# Nanobody interface with a clostridial DUF2283 protein

The target is a DUF2283 domain-containing protein from Clostridia.

Target sequence: MRLRYYDKHGAEIQVGMLLRHDDGAIERVLEGVNSNGDITLGFEASASEIYPLSEFNLREWEIAAE

Starting nanobody, numbered sequentially like the target: QVKLEESGGGSVQTGGSLRLTCAASGRLVHLFGMGWFRQAPGKEREFVSGISYNGGSTGYADSVKGRFTISRDNAKNTVDLQMNSLKPEDTAIYYCAADPRSSVIRSESEVRYWGQGTQVTVSS

The predicted pose of the binder on its target:
Amino acid sequence: MRLRYYDKHGAEIQVGMLLRHDDGAIERVLEGVNSNGDITLGFEASASEIYPLSEFNLREWEIAAE
Amino acid sequence: QVKLEESGGGSVQTGGSLRLTCAASGRLVHLFGMGWFRQAPGKEREFVSGISYNGGSTGYADSVKGRFTISRDNAKNTVDLQMNSLKPEDTAIYYCAADPRSSVIRSESEVRYWGQGTQVTVSS
């Protein structure tokens, strides 16, 4: 079962969405594999790695319009 | 890959000053909460200071308040610890710490990435 994640306004985050940080950074939500081998959502860390969303304080991020 | 590299350690007399710098590299590191911990011989690693991603919030251990100042420069991806009025009890290995949670790091359990450490020695 995959965990659900919500932005600062309580809107559900989906793969492919853009998120904006309070500092202005914009990142696309990707699907990837965490250290436990589970599929999860995250931001790009490198070409083949993500930072899982569980590592971030999502109260600092909001879904952004394209 | 997140990488943290400390510099500025060394030996100084009681009452002296040192400035430590942590250089961070990796995607999104400018959004990470960052801080400093230290470990004296025979003791557990302890929190020294933390700073939020934008520098808007800082925290200090009681033992260093008023003597140490944390700051960051996101253009250079560095975090500095200015240490003034140094005492022999400040002697320790100082570690840079970082976490993708953008708020102030206050405990070891909140740290995702560690630097290698730099030695600070304060002689009487």
């Amino acid at each position: 079962m995959r965990l659900r994640y919500y932005d600062k306004h309580g809107a559900e985050i989906q793969v492919g969405m853009l998120l904006r940080h309070d500092d202005g950074a914009i990142e696309r939500v990707l699907e990837g594999v965490n250290s436990n081998g589970d599929i999860t959502l995250g931001f790009e860390a490198s070409a083949s790695e993500i930072y899982p969303l569980s590592e971030f304080n999502l109260r600092e991020w909001e879904i952004a319009a394209e | 890959q997140v990488k943290l590299e400390e510099s500025g350690g060394g030996s100084v007399q009681t009452g002296g000053s040192l400035r430590l710098t942590c250089a961070a590299s990796g995607r999104l590191v400018h959004l990470f909460g960052m801080g400093w911990f230290r470990q004296a011989p025979g003791k557990e690693r302890e929190f020294v200071s933390g700073i939020s991603y934008n520098g808007g919030s800082t925290g200090y251990a009681d033992s260093v308040k008023g003597r140490f100042t944390i700051s960051r420069d996101n253009a250079k991806n560095t975090v500095d610890l200015q240490m003034n009025s140094l005492k022999p009890e400040d002697t320790a290995i100082y570690y840079c710490a970082a976490d993708p949670r953008s708020s102030v790091i206050r405990s070891e359990s909140e740290v995702r990435y560690w630097g290698q450490g730099t030695q600070v020695t304060v002689s009487s």

All structures and binding effects described here are computed predictions, not measurements.

## CDR1 and the base of CDR3

The first mutant changes the binder's Leu31 to Phe. This CDR1 leucine rests against the target's His21, Asp23 and Trp61. Affinity is estimated to be lower than that of the baseline, the best design so far. No reliable complex emerges, perhaps because the ring fits less readily than leucine.

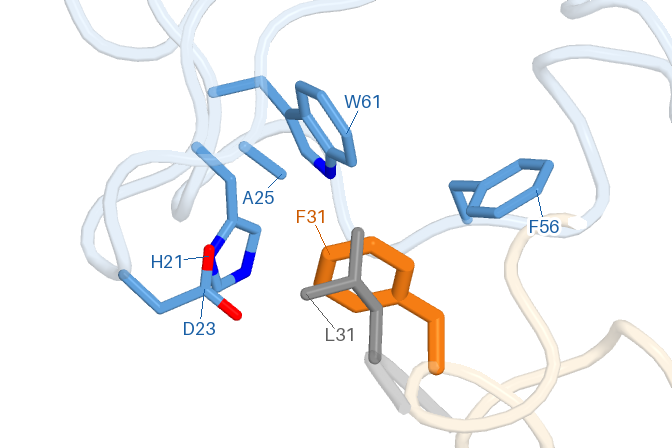
Leu31 to Phe near His21, Asp23 and Trp61, with the old side chain gray, the new one orange and target residues blue. In every panel, a dashed line is a polar contact in that particular model; the text follows the consensus of the predictions, so the two can differ.

The binder is next changed by Asp99 to Ser, at a CDR3 position without lasting target contact. Predicted binding improves, and this becomes the baseline. Serine makes no lasting contact either, and the binder's Ser102 loses its hydrogen bond to the target's His21. Contacts do not explain the gain, though shedding negative charge may suit this acidic target.

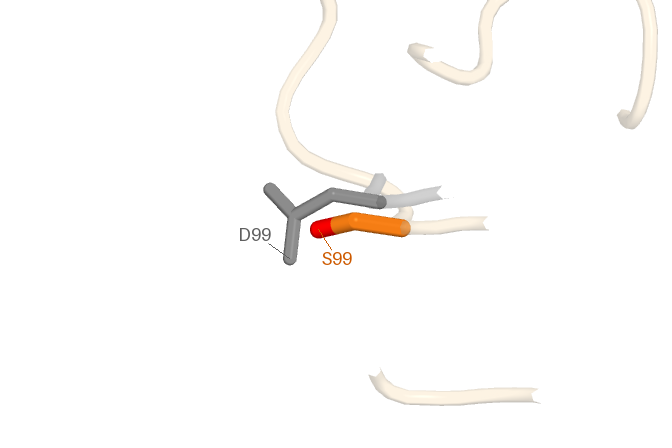
Asp99 to Ser, with no target residue close enough to draw.

The binder's Phe32 lies against the target's Tyr51. Mutating Phe32 to Tyr sharply reduces predicted binding. The model finds no convincing placement, suggesting little tolerance for an added hydroxyl.

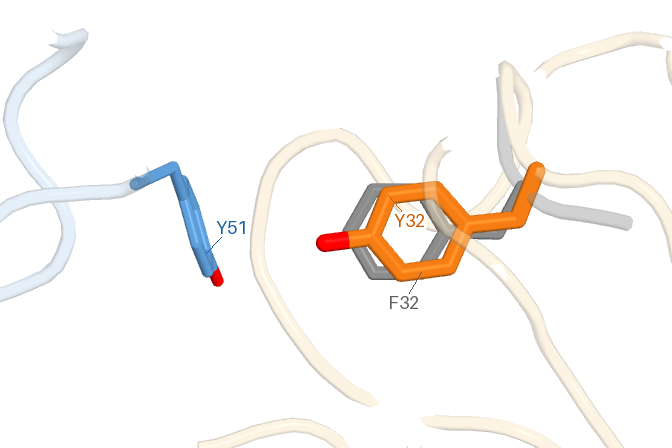
Phe32 to Tyr beside the target's Tyr51.

## The loops around Asp23, Glu55 and Glu60

His30 to Arg comes with Arg112 to Pro. His30 grazes the target's Asp23 and Ala25, while Arg112 in CDR3 forms a salt bridge with Glu55. The predicted effect is strongly favorable, and both mutations enter the baseline. Arg30 only brushes Asp23, and Pro112 nestles against Glu55. The binder's Arg101 now meets Phe56 and Asn57, and Ser102 regains its bond to His21. Proline may settle CDR3 into a better shape, but neither mutation is tested alone.

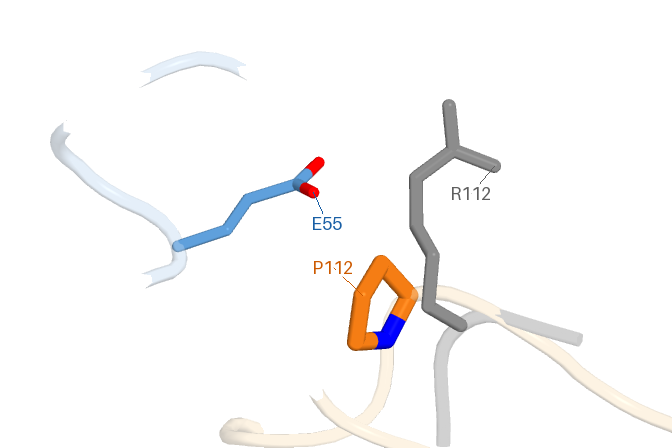
Arg112 to Pro beside the target's Glu55.

Tyr53 to Trp and Pro112 to Asp replace a CDR2 residue touching the target's Asp23 and the proline against Glu55. Estimated affinity is far below the baseline's. Trp53 reaches His21 and Asp23, but Asp112 puts like charges together at Glu55, a likely penalty. The binder's Arg101 gains a backbone bond to Glu55 and leaves Asn57, while Ser102 loses bonds to His21 and Glu60.

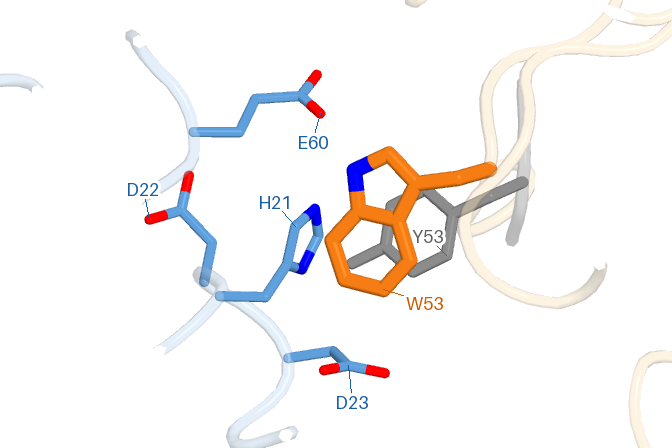
Tyr53 to Trp near the target's His21, Asp22, Asp23 and Glu60.

Arg30 to Tyr and Ser103 to Asp change binder residues that skim the target's Asp23 and Glu60, respectively. What follows is a predicted improvement, and both are carried forward. Tyr30 lightly touches Ala25, and Asp103 stays marginal to Glu60. These faint contacts leave the gain unexplained.

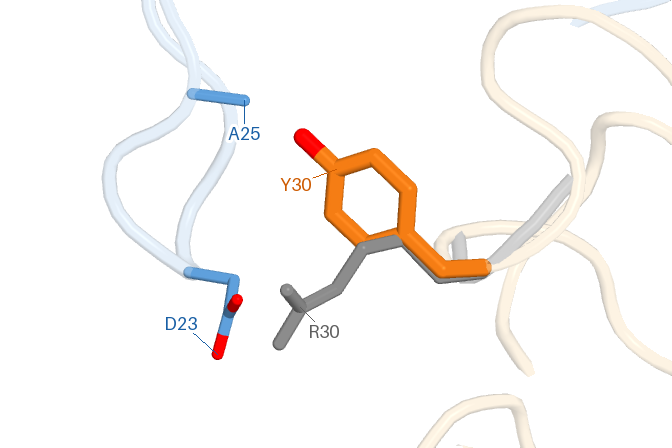
Arg30 to Tyr near the target's Asp23 and Ala25.

## The surface around Tyr51 and Phe56

Gly26 to Arg and Phe32 to Leu alter CDR1 near the target's Tyr51, which the glycine grazes and the phenylalanine presses against. Together they greatly reduce predicted binding. No dependable complex forms. Losing aromatic packing is a plausible cause, as is crowding where glycine stood.

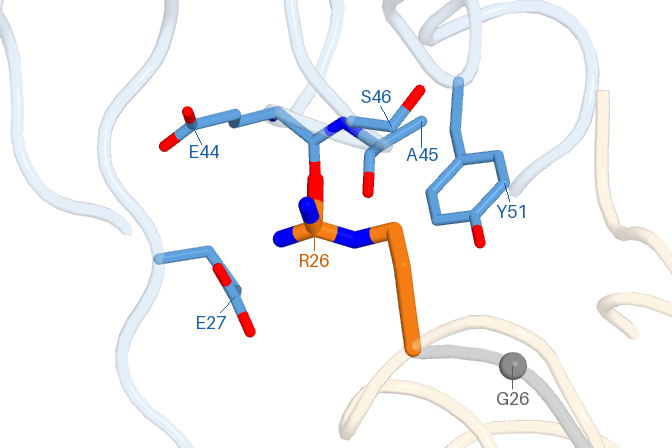
Gly26 to Arg near the target's Glu27, Glu44, Ala45, Ser46 and Tyr51.

Pro100 to Trp is paired with Tyr113 to Val, both in CDR3. Pro100 sits against the target's Glu55 and Phe56, while Tyr113 contacts Tyr51 and hydrogen-bonds to Glu55. The predicted effect is strongly unfavorable. Trp100 adds contact with Tyr51 and a backbone bond to Asn57, but Val113 has no stable partner. Despite other new bonds, the binder's Arg27 loses packing against Glu44 and Ala45, and Tyr53 loses its bond to Asp23. The loops probably shift into a poorer fit.

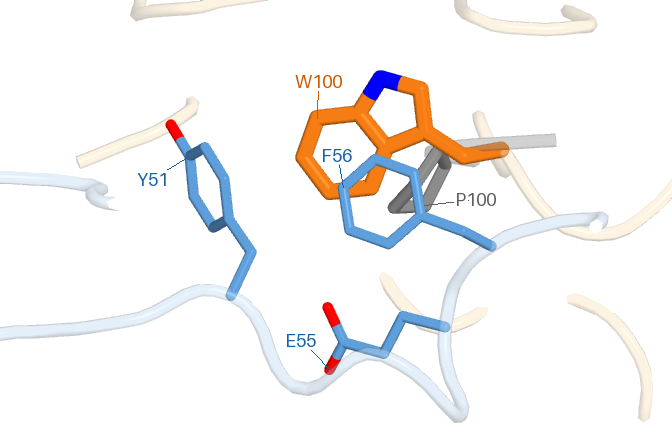
Pro100 to Trp near the target's Tyr51, Glu55 and Phe56.

## The patch at His21 and Trp61

Leu31 to Lys and Pro100 to Ser replace the binder's nonpolar contacts with His21 and Trp61, and with Glu55 and Phe56. Affinity is estimated to fall far below the baseline's. The binder has no trustworthy placement. Polar side chains probably cover these aromatic surfaces poorly, and serine also lacks proline's rigidity.

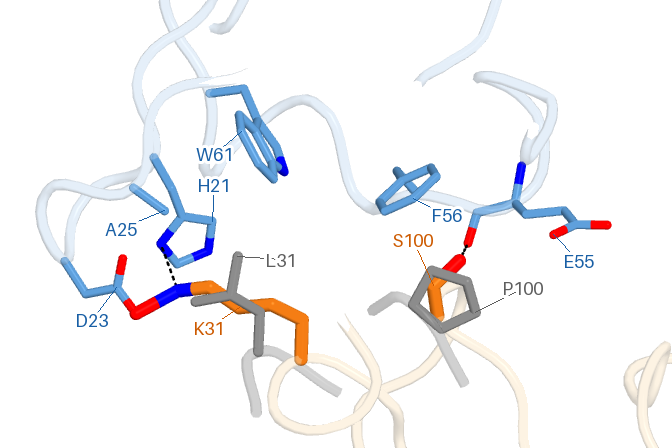
Leu31 to Lys and Pro100 to Ser near the target's His21, Glu55, Phe56 and Trp61.

The next mutations are Tyr53 to Val and Asp103 to Lys. Tyr53 lies against the target's His21 and hydrogen-bonds to Asp23, while Asp103 skims Glu60. A large predicted impairment follows. Val53 scarcely reaches Asp23, and Lys103 finds no steady partner despite its positive charge. The binder's Arg101 leaves Phe56 and Asn57, and Ser102 loses His21. Valine's short reach and missing hydroxyl may contribute.

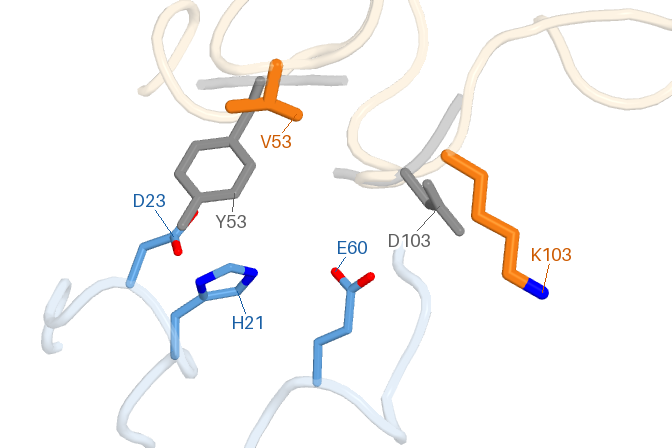
Tyr53 to Val and Asp103 to Lys near the target's His21, Asp23 and Glu60.

The binder's Leu28 contacts the target's Glu27 and Tyr51, and Leu31 contacts His21 and Trp61. Mutating Leu28 to Arg and Leu31 to Gln severely weakens predicted binding. No reliable arrangement is found. Even beside a glutamate, charge and polarity appear to be poor substitutes for this hydrophobic pair.

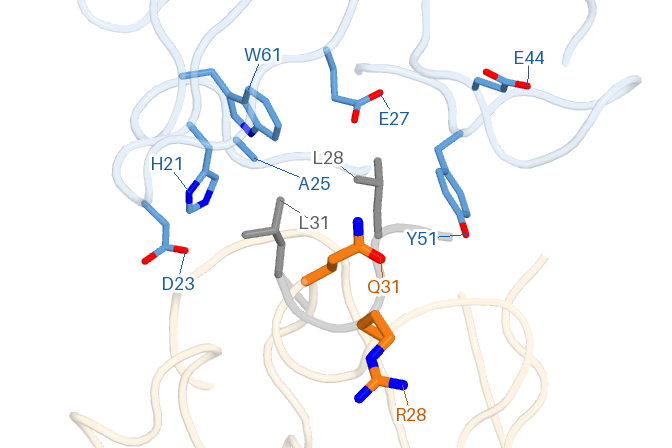
Leu28 to Arg and Leu31 to Gln, overlaid on the earlier design's pose, near the target's His21, Glu27, Tyr51 and Trp61.

## The aromatic contacts and their neighbors

Phe32 to Ile revisits the binder's ring against the target's Tyr51. The predicted effect is strongly unfavorable. As with tyrosine and leucine here, the model cannot place the binder with confidence. Hydrophobicity alone seems insufficient, and phenylalanine's flat, nonpolar shape probably matters.

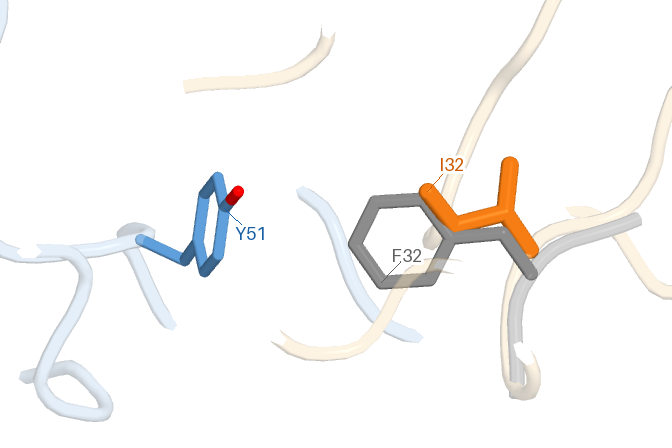
Phe32 to Ile beside the target's Tyr51.

Leu31 to Tyr and Tyr53 to Arg change binder residues that share the target's His21, with Leu31 also touching Trp61 and Tyr53 bonding to Asp23. Estimated affinity is much lower than the baseline's. Tyr31 keeps His21 and bonds to the backbone of Ala25, but leaves Trp61. Arg53 merely grazes Glu60, and the binder's Arg101 and Ser102 again lose contacts. The new bond apparently cannot offset the lost packing.

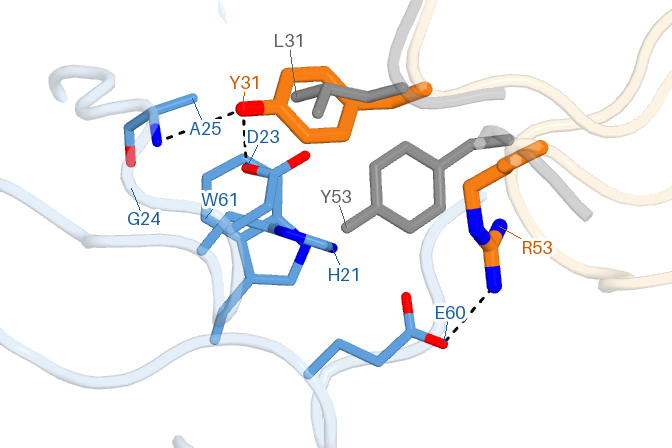
Leu31 to Tyr and Tyr53 to Arg near the target's His21, Asp23, Ala25, Glu60 and Trp61.

Gly26 to Asp accompanies Arg101 to Gly. Gly26 brushes the target's Tyr51, and Arg101 rests against Phe56 and Asn57. Predicted binding is heavily impaired. Asp26 hydrogen-bonds to Ser46 and Tyr51, and the binder's N-terminus gains bonds, but Gly101 offers only a backbone bond to Glu55. Arg27 loses its backbone bond to Tyr51, and Ser102 loses His21. Lost side-chain packing and a looser CDR3 may outweigh the additions.

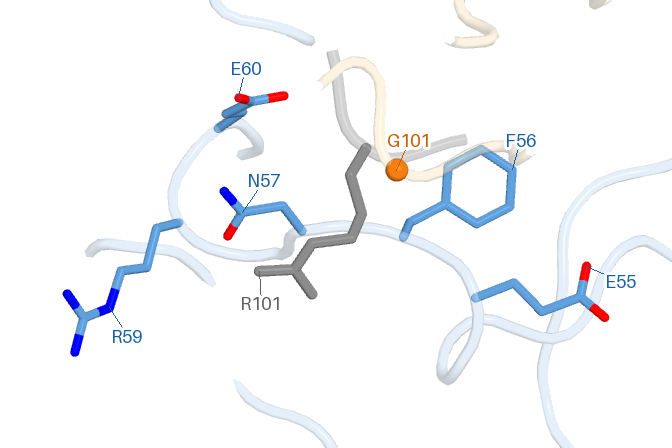
Arg101 to Gly near the target's Glu55, Phe56, Asn57 and Glu60.

Leu31 to Phe returns, now with Pro100 to Ile. The leucine touches the target's His21 and Trp61, and the proline touches Glu55 and Phe56. The pair markedly reduces predicted binding. Both replacements keep those partners, with Phe31 adding Ala25 and Phe56, and Ile100 adding Tyr51. However, the binder's Tyr53 loses packing against Asp23, and Arg101 leaves Phe56 and Asn57. The extra bulk may displace these neighbors.

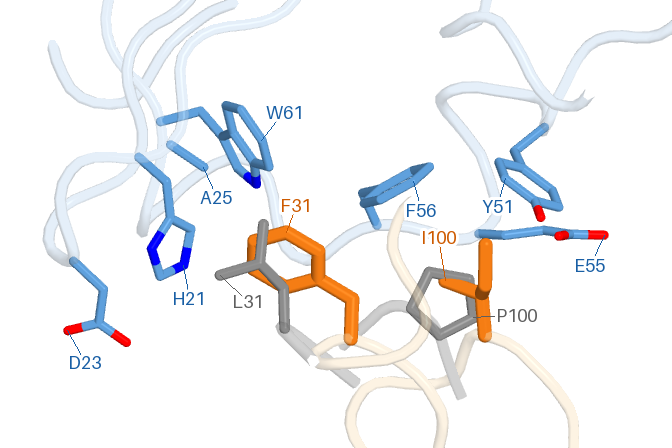
Leu31 to Phe and Pro100 to Ile near the target's His21, Tyr51, Glu55, Phe56 and Trp61.

Tyr113 to Arg replaces a binder residue that lies against the target's Tyr51 and Glu55 and hydrogen-bonds to the latter. The predicted effect is unfavorable. Arg113 keeps contact with Tyr51 and forms a salt bridge with Glu55, so the ring's fit may be worth more than the charge pair.

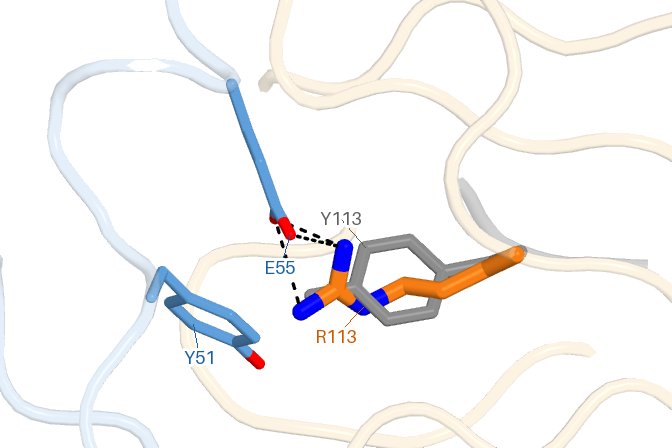
Tyr113 to Arg near the target's Tyr51 and Glu55.

## The whole interface

The best design carries His30 to Tyr, Asp99 to Ser, Ser103 to Asp and Arg112 to Pro. Its complex is modelled confidently, and its predicted binding is far better than the starting nanobody's.

Final sequence: QVKLEESGGGSVQTGGSLRLTCAASGRLVYLFGMGWFRQAPGKEREFVSGISYNGGSTGYADSVKGRFTISRDNAKNTVDLQMNSLKPEDTAIYYCAASPRSDVIRSESEVPYWGQGTQVTVSS

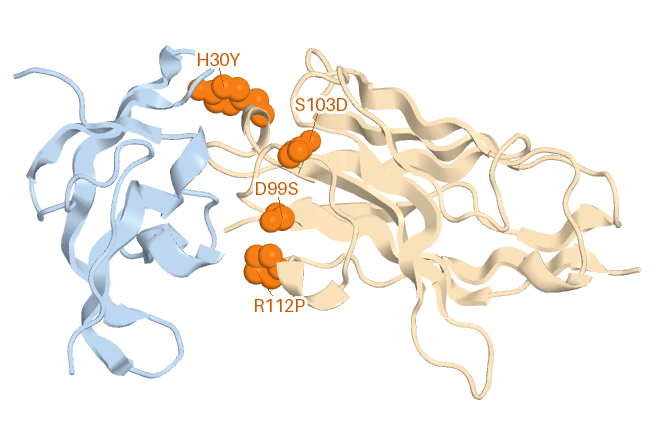
The final complex, with the target pale blue, the binder pale orange and side chains that differ from the start as orange spheres.

The predictions favor close-fitting, largely nonpolar cover for the target's aromatic residues. The binder's Val2, Leu28, Phe32 and Tyr113 surround Tyr51, Leu31 covers His21 and Trp61, and Pro100 and Arg101 meet Phe56. Evidence from single mutations supports leucine at 31, phenylalanine at 32 and tyrosine at 113, while most other preferences rest on paired changes.

The favored polar contacts link the binder's Arg27 to Glu27, Tyr53 to Asp23, Ser102 to His21 and Glu60, and Tyr113 to Glu55. Predicted gains come from the periphery, with serine at 99, proline at 112 alongside a change at 30, and Tyr30 together with Asp103.

The predictions argue against polar or bulkier replacements at 31 and 100, shrinking Tyr53 or Arg101, and placing an acid at 112 beside Glu55. Although the target is acidic, added positive charge is no dependable route to better predicted binding when it displaces a well-fitted side chain.